Minibinder variants against Legionellaceae TraD

The target was protein TraD from Legionellaceae, with the sequence: MTLYKKIITQEQLITRLKNSVASTNLKKRRADTRRKIEFGGLIIKSGIDVYNKSIILGALDYTLRLIEQDASYQNLFEARGDTLFLLKS

The starting minibinder was: SEEEREAHAEYIRGKAAGLHDQLEAAAEAGNHDRMLAVLDEIEALLAESGNIEVSQEILDRADEIVDAHS

Predicted structure:
């Protein structure tokens, strides 16, 4: 294999790797965007959106602290959320 | 050919503009279910595109719309 053919082969490999990374990044971005929309929908479904963003963020932070301090809150909140999905579907 | 690729990209961008308008209208209305449905259509368009650069442009605009209404 000539040096010229080795250079061409290396350039083709680099291009394939760049395209693969770009494709993987696009998939991650699509998933992130969808997740943002879904979480926004949860805020609306909860009814807490009548309050401003600072209040909502603060409430979520305190809720996270409860779960971190006592994992049984995770089960409690999940059960309540499951009920709400059924009532509001 | 390059001419065919450019014509295809322009066709894809034209369809994307309509979907971006629909996404923005849904976001302004706070209609998250509609936003997800429009995003499904955008994803189908990306599969038809076959062009990473055009796909990045389309997602960049969609991300701008979502972030502006977050």
């Amino acid at each position: 294999m000539t040096l010229y053919k080795k250079i061409i082969t290396q350039e083709q490999l680099i291009t394939r790797l760049k395209n693969s990374v770009a494709s993987t990044n696009l998939k991650k971005r699509r998933a992130d965007t969808r997740r943002k929309i879904e979480f926004g929908g949860l805020i609306i479904k909860s009814g807490i959106d009548v309050y401003n963003k600072s209040i909502i963020l603060g409430a979520l932070d305190y809720t996270l602290r409860l779960i971190e301090q006592d994992a049984s809150y995770q089960n409690l909140f999940e059960a309540r959320g499951d009920t709400l999905f059924l009532l509001k579907s | 050919s390059e001419e065919e690729r450019e014509a295809h990209a322009e066709y894809i961008r034209g369809k994307a503009a309509g979907l971006h308008d629909q996404l923005e209208a849904a976001a302004e209305a706070g209609n998250h279910d509609r936003m997800l449905a429009v995003l499904d259509e955008i994803e189908a368009l990306l599969a038809e595109s076959g062009n990473i650069e055009v796909s990045q442009e389309i997602l960049d605009r969609a991300d701008e719309i979502v972030d502006a209404h977050s």

All structures and changes in binding described here were computed, and none was checked by measurement.

The first candidate put lysine in place of binder Asp40, which formed a salt bridge with target Arg34, and alanine in place of Ser55, which grazed target Leu26. This variant was predicted to lose affinity, and the starting design remained the parent. No reliable pose emerged. Lysine facing arginine probably turned attraction into repulsion, although the two mutations were not tested separately.

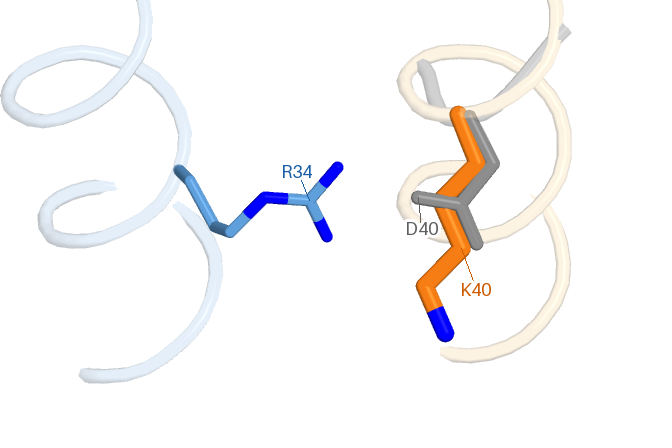
Lysine in place of binder Asp40, laid onto the parent's pose beside target Arg34, with the old side chain gray, the new one orange and the target residue blue. Dashes in these pictures mark polar contacts in a single prediction; the text follows the consensus of the predictions, so the two can differ.

The next candidate had tryptophan in place of binder Ile52, which rested against target Leu26, and valine in place of Ser55, at the edge of the same leucine. Set against the parent, it was a weaker predicted binder and was dropped. It could not be placed with confidence, so crowding around Leu26 by the larger side chains was only a possible explanation.

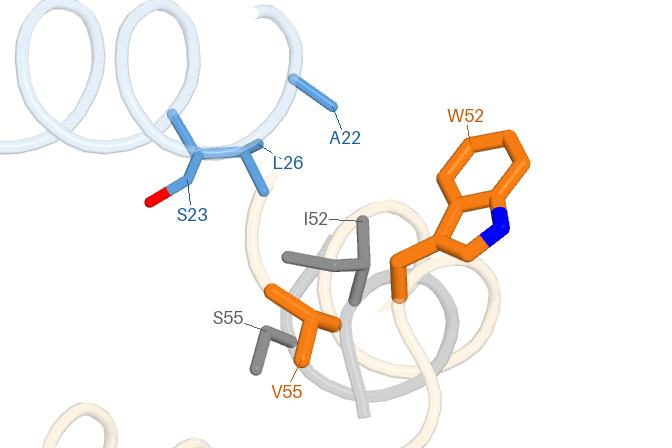
Tryptophan and valine in place of binder Ile52 and Ser55, with target Ala22, Ser23 and Leu26.

Glutamate in place of binder His32 came together with tyrosine in place of Gln56. The histidine lay against target Ile37, Gly40 and Gly41, and the glutamine against Leu26. Were the binder to take on both, the expected result would be a loss of binding, so the parent was kept. The pose was uncertain, but a carboxylate may have been poorly suited to that nonpolar patch, where it would shed water without finding a countercharge.

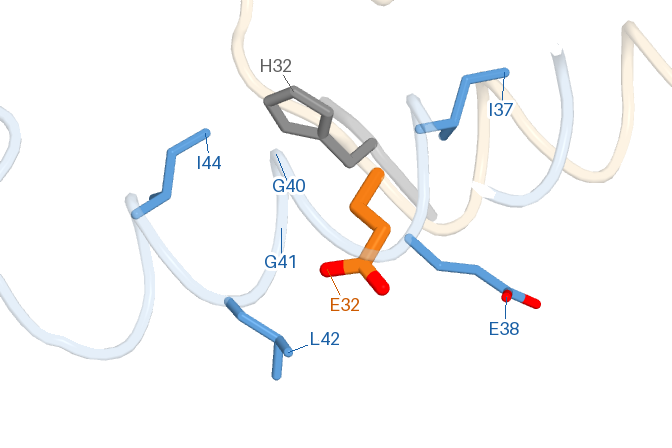
Glutamate in place of binder His32, with target Ile37, Glu38, Gly40, Gly41 and Ile44.

Tyrosine in place of binder Gln56, the neighbor of target Leu26, was then paired with glycine in place of Asp60, which formed a salt bridge with target Arg29. The takeaway was that predicted binding held steady, and the parent stayed. Tyr56 lay against target Ala22, Leu26 and Arg29 and hydrogen-bonded to the Ala22 backbone, while Gly60 hardly reached Arg29. The new contacts may have offset the lost bridge. Tolerance of tyrosine here also cast suspicion on Glu32 in the preceding candidate.

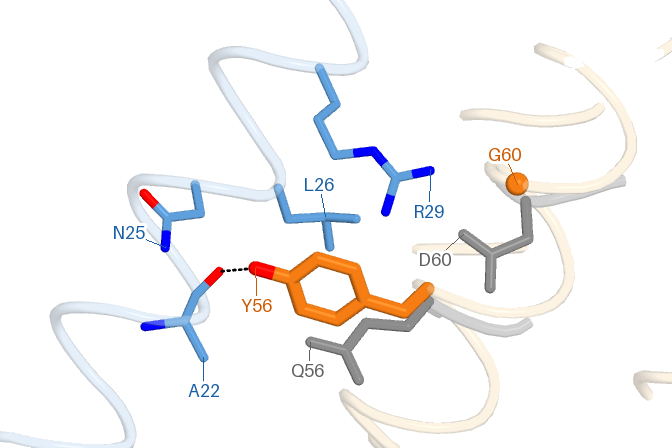
Tyrosine and glycine in place of binder Gln56 and Asp60, with target Ala22, Asn25, Leu26 and Arg29.

Another candidate carried phenylalanine in place of binder Leu36 and asparagine in place of Asp63. The leucine touched target Arg34, Ile37 and Glu38, while the aspartate paired with Arg29 and hydrogen-bonded to Thr33. The bottom line was poorer predicted binding, and neither mutation was kept. Without a dependable pose, an ill-fitting ring and the loss of a negative charge beside Arg29 were both plausible causes.

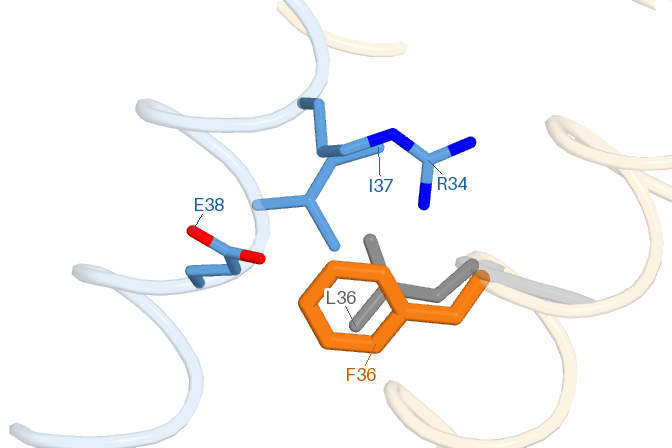
Phenylalanine in place of binder Leu36, laid onto the parent's pose with target Arg34, Ile37 and Glu38.

Lysine in place of binder Leu39 was combined with isoleucine in place of Glu43. Leu39 leaned on target Arg34, and Glu43 formed salt bridges with both Arg30 and Arg34. With these mutations, the modelled complex seemed far more loosely bound, and the candidate was set aside. No trustworthy arrangement was found. Removing an acid and adding a base beside these arginines probably spoiled the charge match.

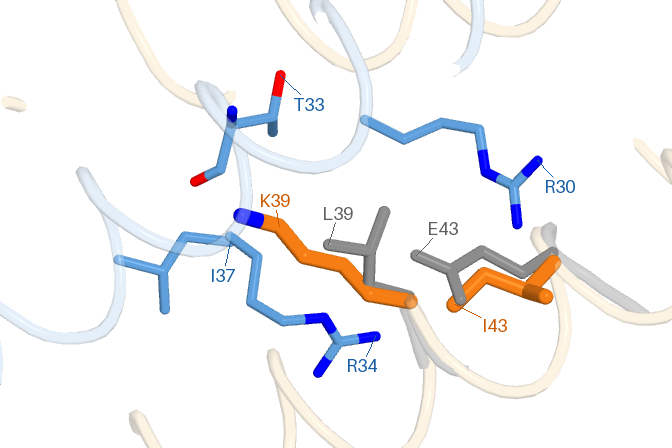
Lysine and isoleucine in place of binder Leu39 and Glu43, laid onto the parent's pose with target Arg30, Thr33, Arg34 and Ile37.

A single mutation followed, glutamine in place of binder Leu59, which sat against target Leu26 and Arg30. The variant was predicted to gain affinity and became the parent. Gln59 lay against target Leu26 and Arg29. Elsewhere, binder Leu39 gained a backbone hydrogen bond with target Arg34, and binder His32 lost touch with target Gly40. An amide may have suited the charged surroundings better than leucine while still offering methylene groups for packing.

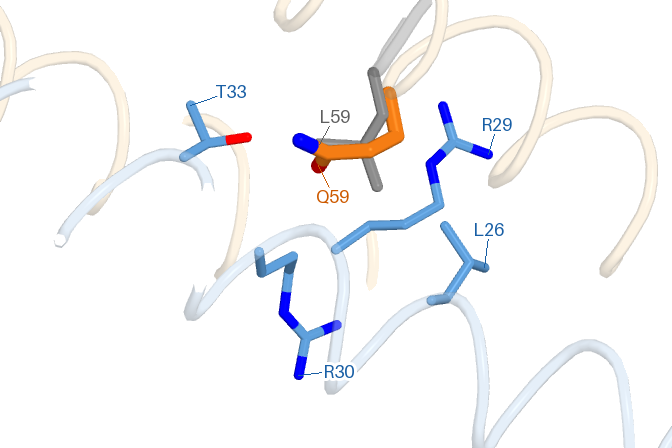
Glutamine in place of binder Leu59, with target Leu26, Arg29, Arg30 and Thr33.

Serine in place of binder His32 was tried with aspartate in place of Ala47. The histidine now touched target Ile37 and Gly41, and the alanine had no lasting contact. Compared with the parent, this candidate was a stronger predicted binder, and both mutations were carried forward. Ser32 hydrogen-bonded to the backbone of target Gly41, and Asp47 formed a salt bridge with target Arg30. Either new polar contact on the second helix could have accounted for the gain.

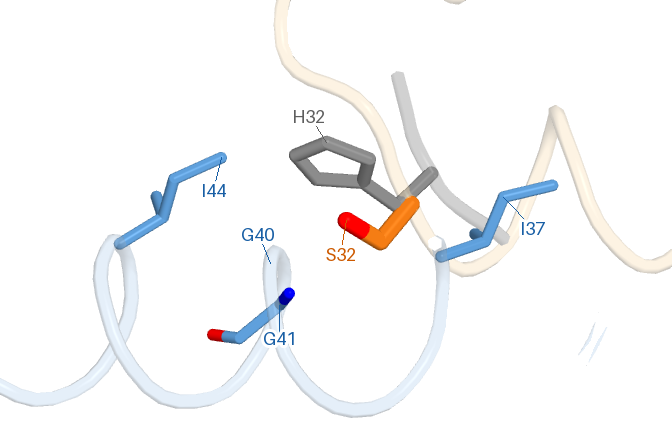
Serine in place of binder His32, with target Ile37, Gly40, Gly41 and Ile44.

Next came tyrosine in place of binder Met35, which rested on target Ile37. Were the binder to adopt it, the predicted result would be a large loss of binding, so methionine stayed. The variant had no well-defined pose. A rigid ring probably could not fit where the slimmer, flexible methionine had settled against the isoleucine.

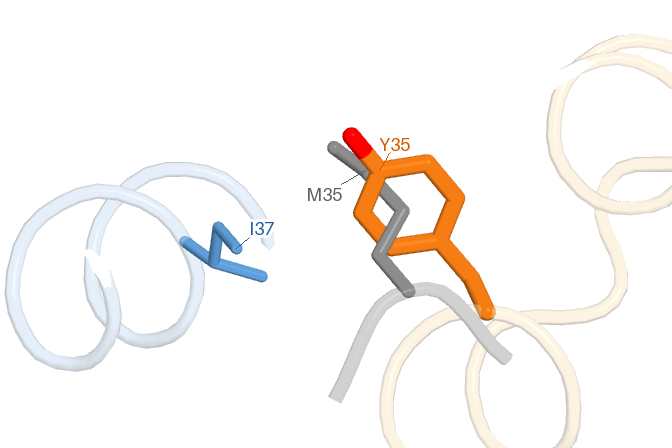
Tyrosine in place of binder Met35, laid onto the parent's pose beside target Ile37.

One helical turn along, tyrosine went in place of binder Leu39, which in this parent touched target Ile37. Here the takeaway was that predicted binding improved, and the candidate became the parent. Tyr39 spread across target Arg30, Thr33, Arg34 and Ile37 and hydrogen-bonded to the Arg30 backbone. Binder Gln59 also gained a hydrogen bond to target Thr33, and binder Val66 reached target Lys36. The site seemed to welcome a longer, uncharged side chain with a polar tip.

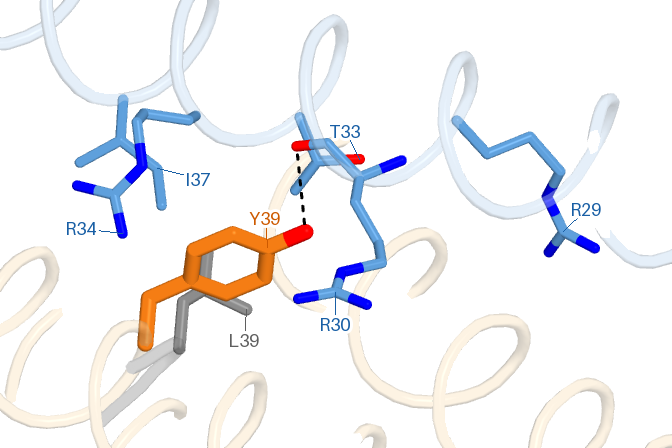
Tyrosine in place of binder Leu39, with target Arg29, Arg30, Thr33, Arg34 and Ile37.

Glutamine in place of that Tyr39 was then combined with aspartate in place of binder Glu43, which bridged target Arg30 and Arg34. On balance, predicted binding was unaffected, and the parent was retained. Gln39 only skimmed target Thr33 and Arg34. Asp43 kept the salt bridge with Arg30 and added a backbone hydrogen bond there, but no longer bridged Arg34, which binder Leu36 now touched. The contacts did not fully explain why losing the ring cost so little.

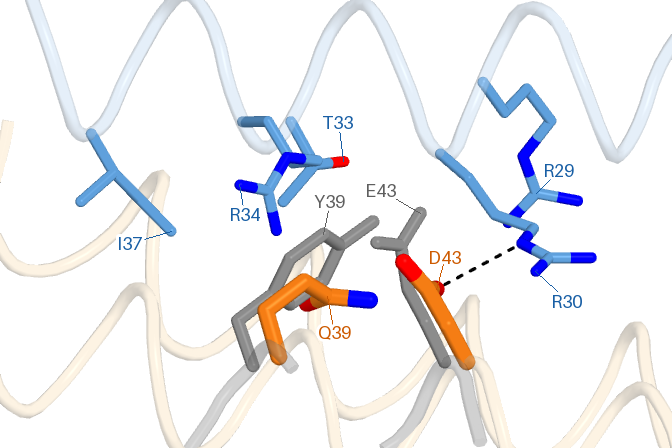
Glutamine and aspartate in place of binder Tyr39 and Glu43, with target Arg29, Arg30, Thr33, Arg34 and Ile37.

On the binder's third helix, arginine in place of Gln59 accompanied leucine in place of Val66. Gln59 touched target Leu26, Arg29 and Arg30 and hydrogen-bonded to Thr33, while Val66 sat among target Thr33, Lys36 and Ile37. With this pair, the computed complex seemed much more loosely bound, and both were discarded. The pose was unresolved. Repulsion between Arg59 and the target's arginines was a likely cause, though the larger leucine may have contributed.

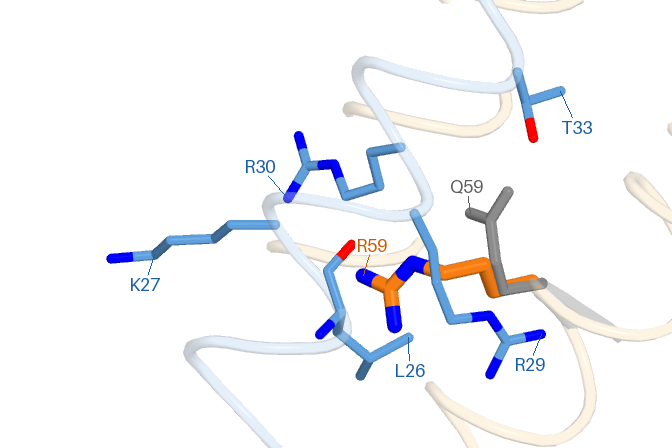
Arginine in place of binder Gln59, laid onto the parent's pose with target Leu26, Lys27, Arg29, Arg30 and Thr33.

Phenylalanine was put in place of binder Ser32, which by now only brushed target Ile37 and Gly41. The variant was predicted to keep its affinity, and serine remained in the parent. The ring covered target Ile37, Gly40, Gly41 and Ile44. Covering more of this patch brought no evident benefit, for reasons the contacts did not reveal.

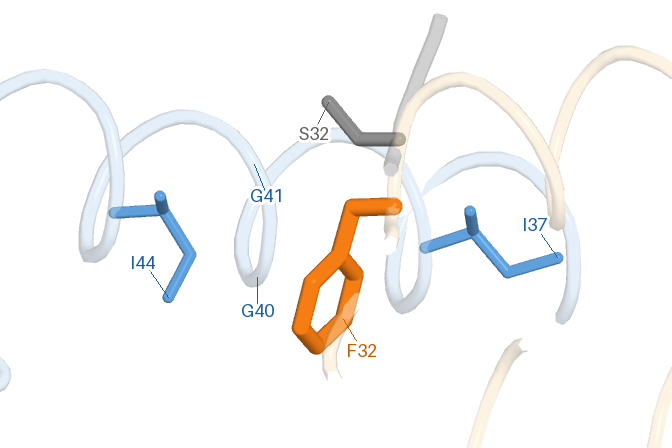
Phenylalanine in place of binder Ser32, with target Ile37, Gly40, Gly41 and Ile44.

Glutamate in place of binder Gln56 was paired with isoleucine in place of Val66. The glutamine lightly touched target Ala22, Leu26 and Arg29, and the valine met Thr33, Lys36 and Ile37. Set against the parent, this was an equivalent predicted binder and was not adopted. Glu56 remained peripheral and formed no salt bridge. Ile66 kept target Lys36 and Ile37 but not Thr33, and binder Tyr39 lost its packing against target Arg30. Isoleucine, branched like valine, probably preserved enough of the fit.

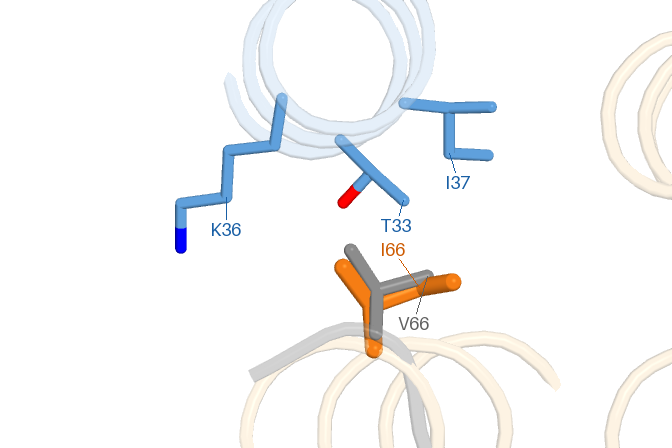
Isoleucine in place of binder Val66, with target Thr33, Lys36 and Ile37.

Another candidate had glutamate in place of binder Arg5, a first-helix residue with no persistent target contact, and aspartate in place of Leu36, which lay against target Ile37 and Glu38. The bottom line was far poorer predicted binding, and the parent stood. The binder took a different pose, with Asp36 forming a salt bridge to target Arg29. Losing nonpolar packing and placing an acid near Glu38 probably disfavored the original arrangement, although an effect of Glu5 was not excluded.

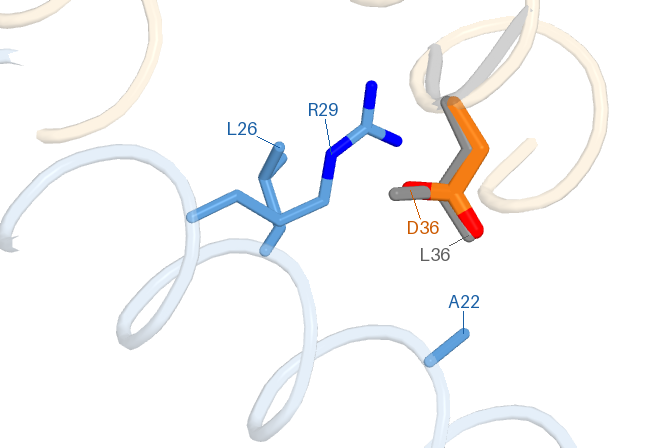
Aspartate in place of binder Leu36, with the parent laid onto the candidate's pose beside target Ala22, Leu26 and Arg29.

Glutamine was tried in place of binder Asp67, the salt-bridge partner of target Lys36. With this mutation, the modelled complex seemed just as tightly bound, and the parent was unchanged. Gln67 scarcely reached the lysine. This bridge near the helix end apparently contributed little, as is common for charge pairs exposed to water.

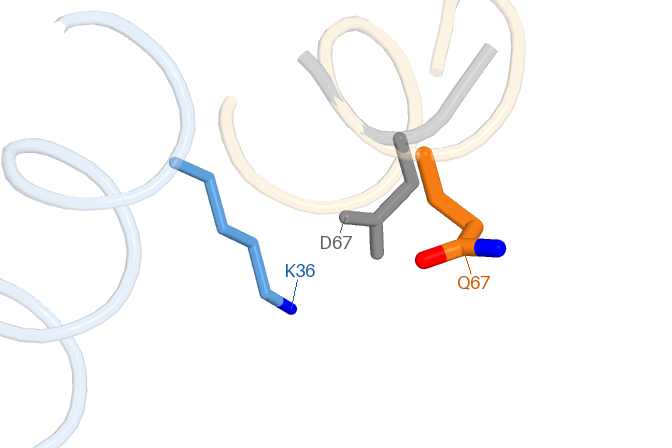
Glutamine in place of binder Asp67, with target Lys36.

Leucine went in place of binder Lys15, which sat on the first helix without a regular target contact. The takeaway was steady predicted binding, and the mutation was not kept. Leu15 likewise stayed out of the interface, which probably explained the result. Binder Ile52 lost its contact with target Ser23 at no apparent cost.

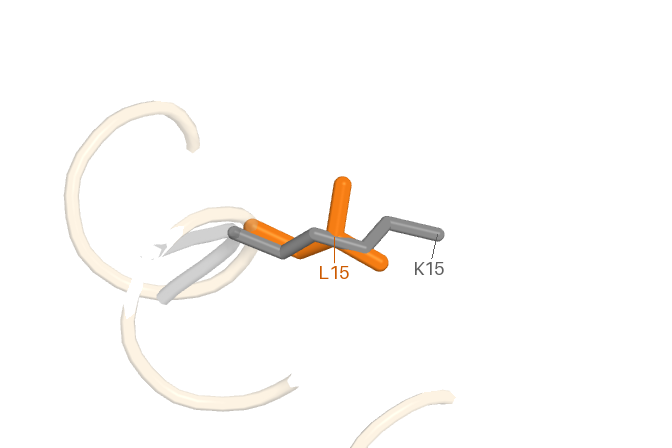
Leucine in place of binder Lys15, with no target residue near enough to be drawn.

Aspartate in place of binder Glu43, the partner of target Arg30 and Arg34, was also tested alone. In sum, predicted binding was unaffected, and glutamate stayed. The shorter acid again made a salt bridge and a backbone hydrogen bond with Arg30 while giving up Arg34, which binder Leu36 picked up. Pairing with Arg30 appeared sufficient here. The result also implied that the earlier glutamine at position 39 had been roughly as good as tyrosine, at least alongside Asp43.

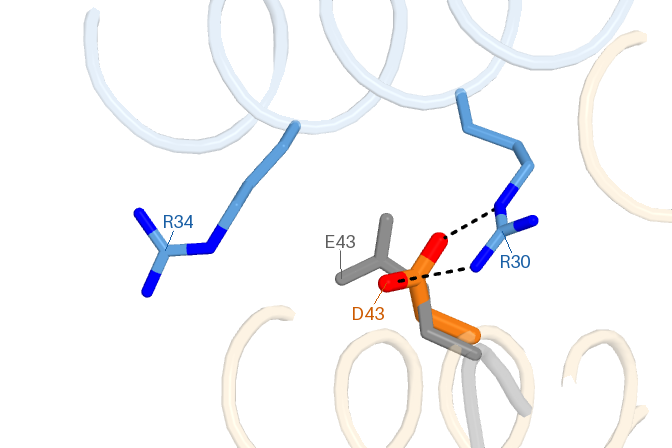
Aspartate in place of binder Glu43, with target Arg30 and Arg34.

Tyrosine in place of binder Ser32 was combined with isoleucine in place of Leu46. The serine made only glancing contact with target Ile37 and Gly41, and the leucine rested on Arg30. Predictions had this variant keeping its affinity, and it did not replace the parent. Tyr32 covered target Ile37, Gly40, Gly41 and Ile44, while Ile46 only grazed Leu26 and Arg30. The effects might have cancelled, but the neutral result for Phe32 suggested that both were small.

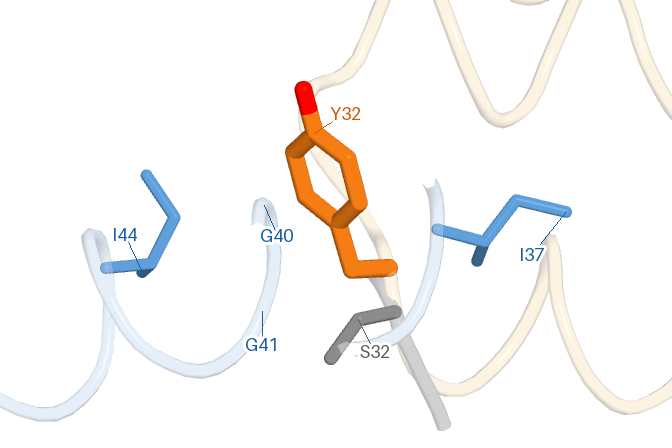
Tyrosine in place of binder Ser32, with target Ile37, Gly40, Gly41 and Ile44.

The best design overall carried serine in place of His32, tyrosine in place of Leu39, aspartate in place of Ala47 and glutamine in place of Leu59. It was predicted to bind far better than the start, with a confidently modelled interface. Its sequence was: SEEEREAHAEYIRGKAAGLHDQLEAAAEAGNSDRMLAVYDEIEALLDESGNIEVSQEIQDRADEIVDAHS

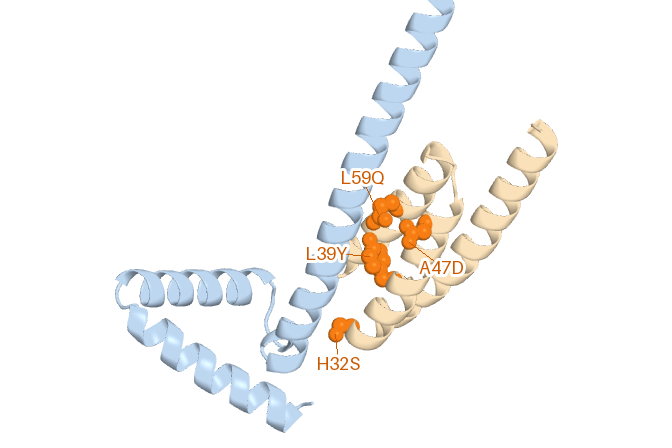
The whole final complex, with the target pale blue, the binder pale orange and the side chains that differ from the start as orange spheres.

Overall, the predictions favored a binder whose second and third helices met the target's basic helix with acidic side chains. Binder Asp40, Glu43 and Asp47 paired with target Arg30 or Arg34, and binder Asp60 and Asp63 with target Arg29. Either acid served at position 43, the charge at 67 was dispensable, and Asp60 could be lost when Tyr56 came with it. Among these charges, uncharged side chains with polar tips were preferred over leucine: glutamine at binder position 59 and tyrosine, or possibly glutamine, at 39.

Around target Ile37, the predictions favored nonpolar side chains of moderate size, namely binder Met35, Leu36 and valine or isoleucine at 66. Position 32 accepted serine or an uncharged aromatic ring about equally. The clearest thing to avoid was tyrosine at 35. Paired mutations also argued, less directly, against positive charge at binder positions 39, 40 and 59, acids at 32 and 36, extra bulk at 36, 52 and 55, and removal of the acids at 43 and 63.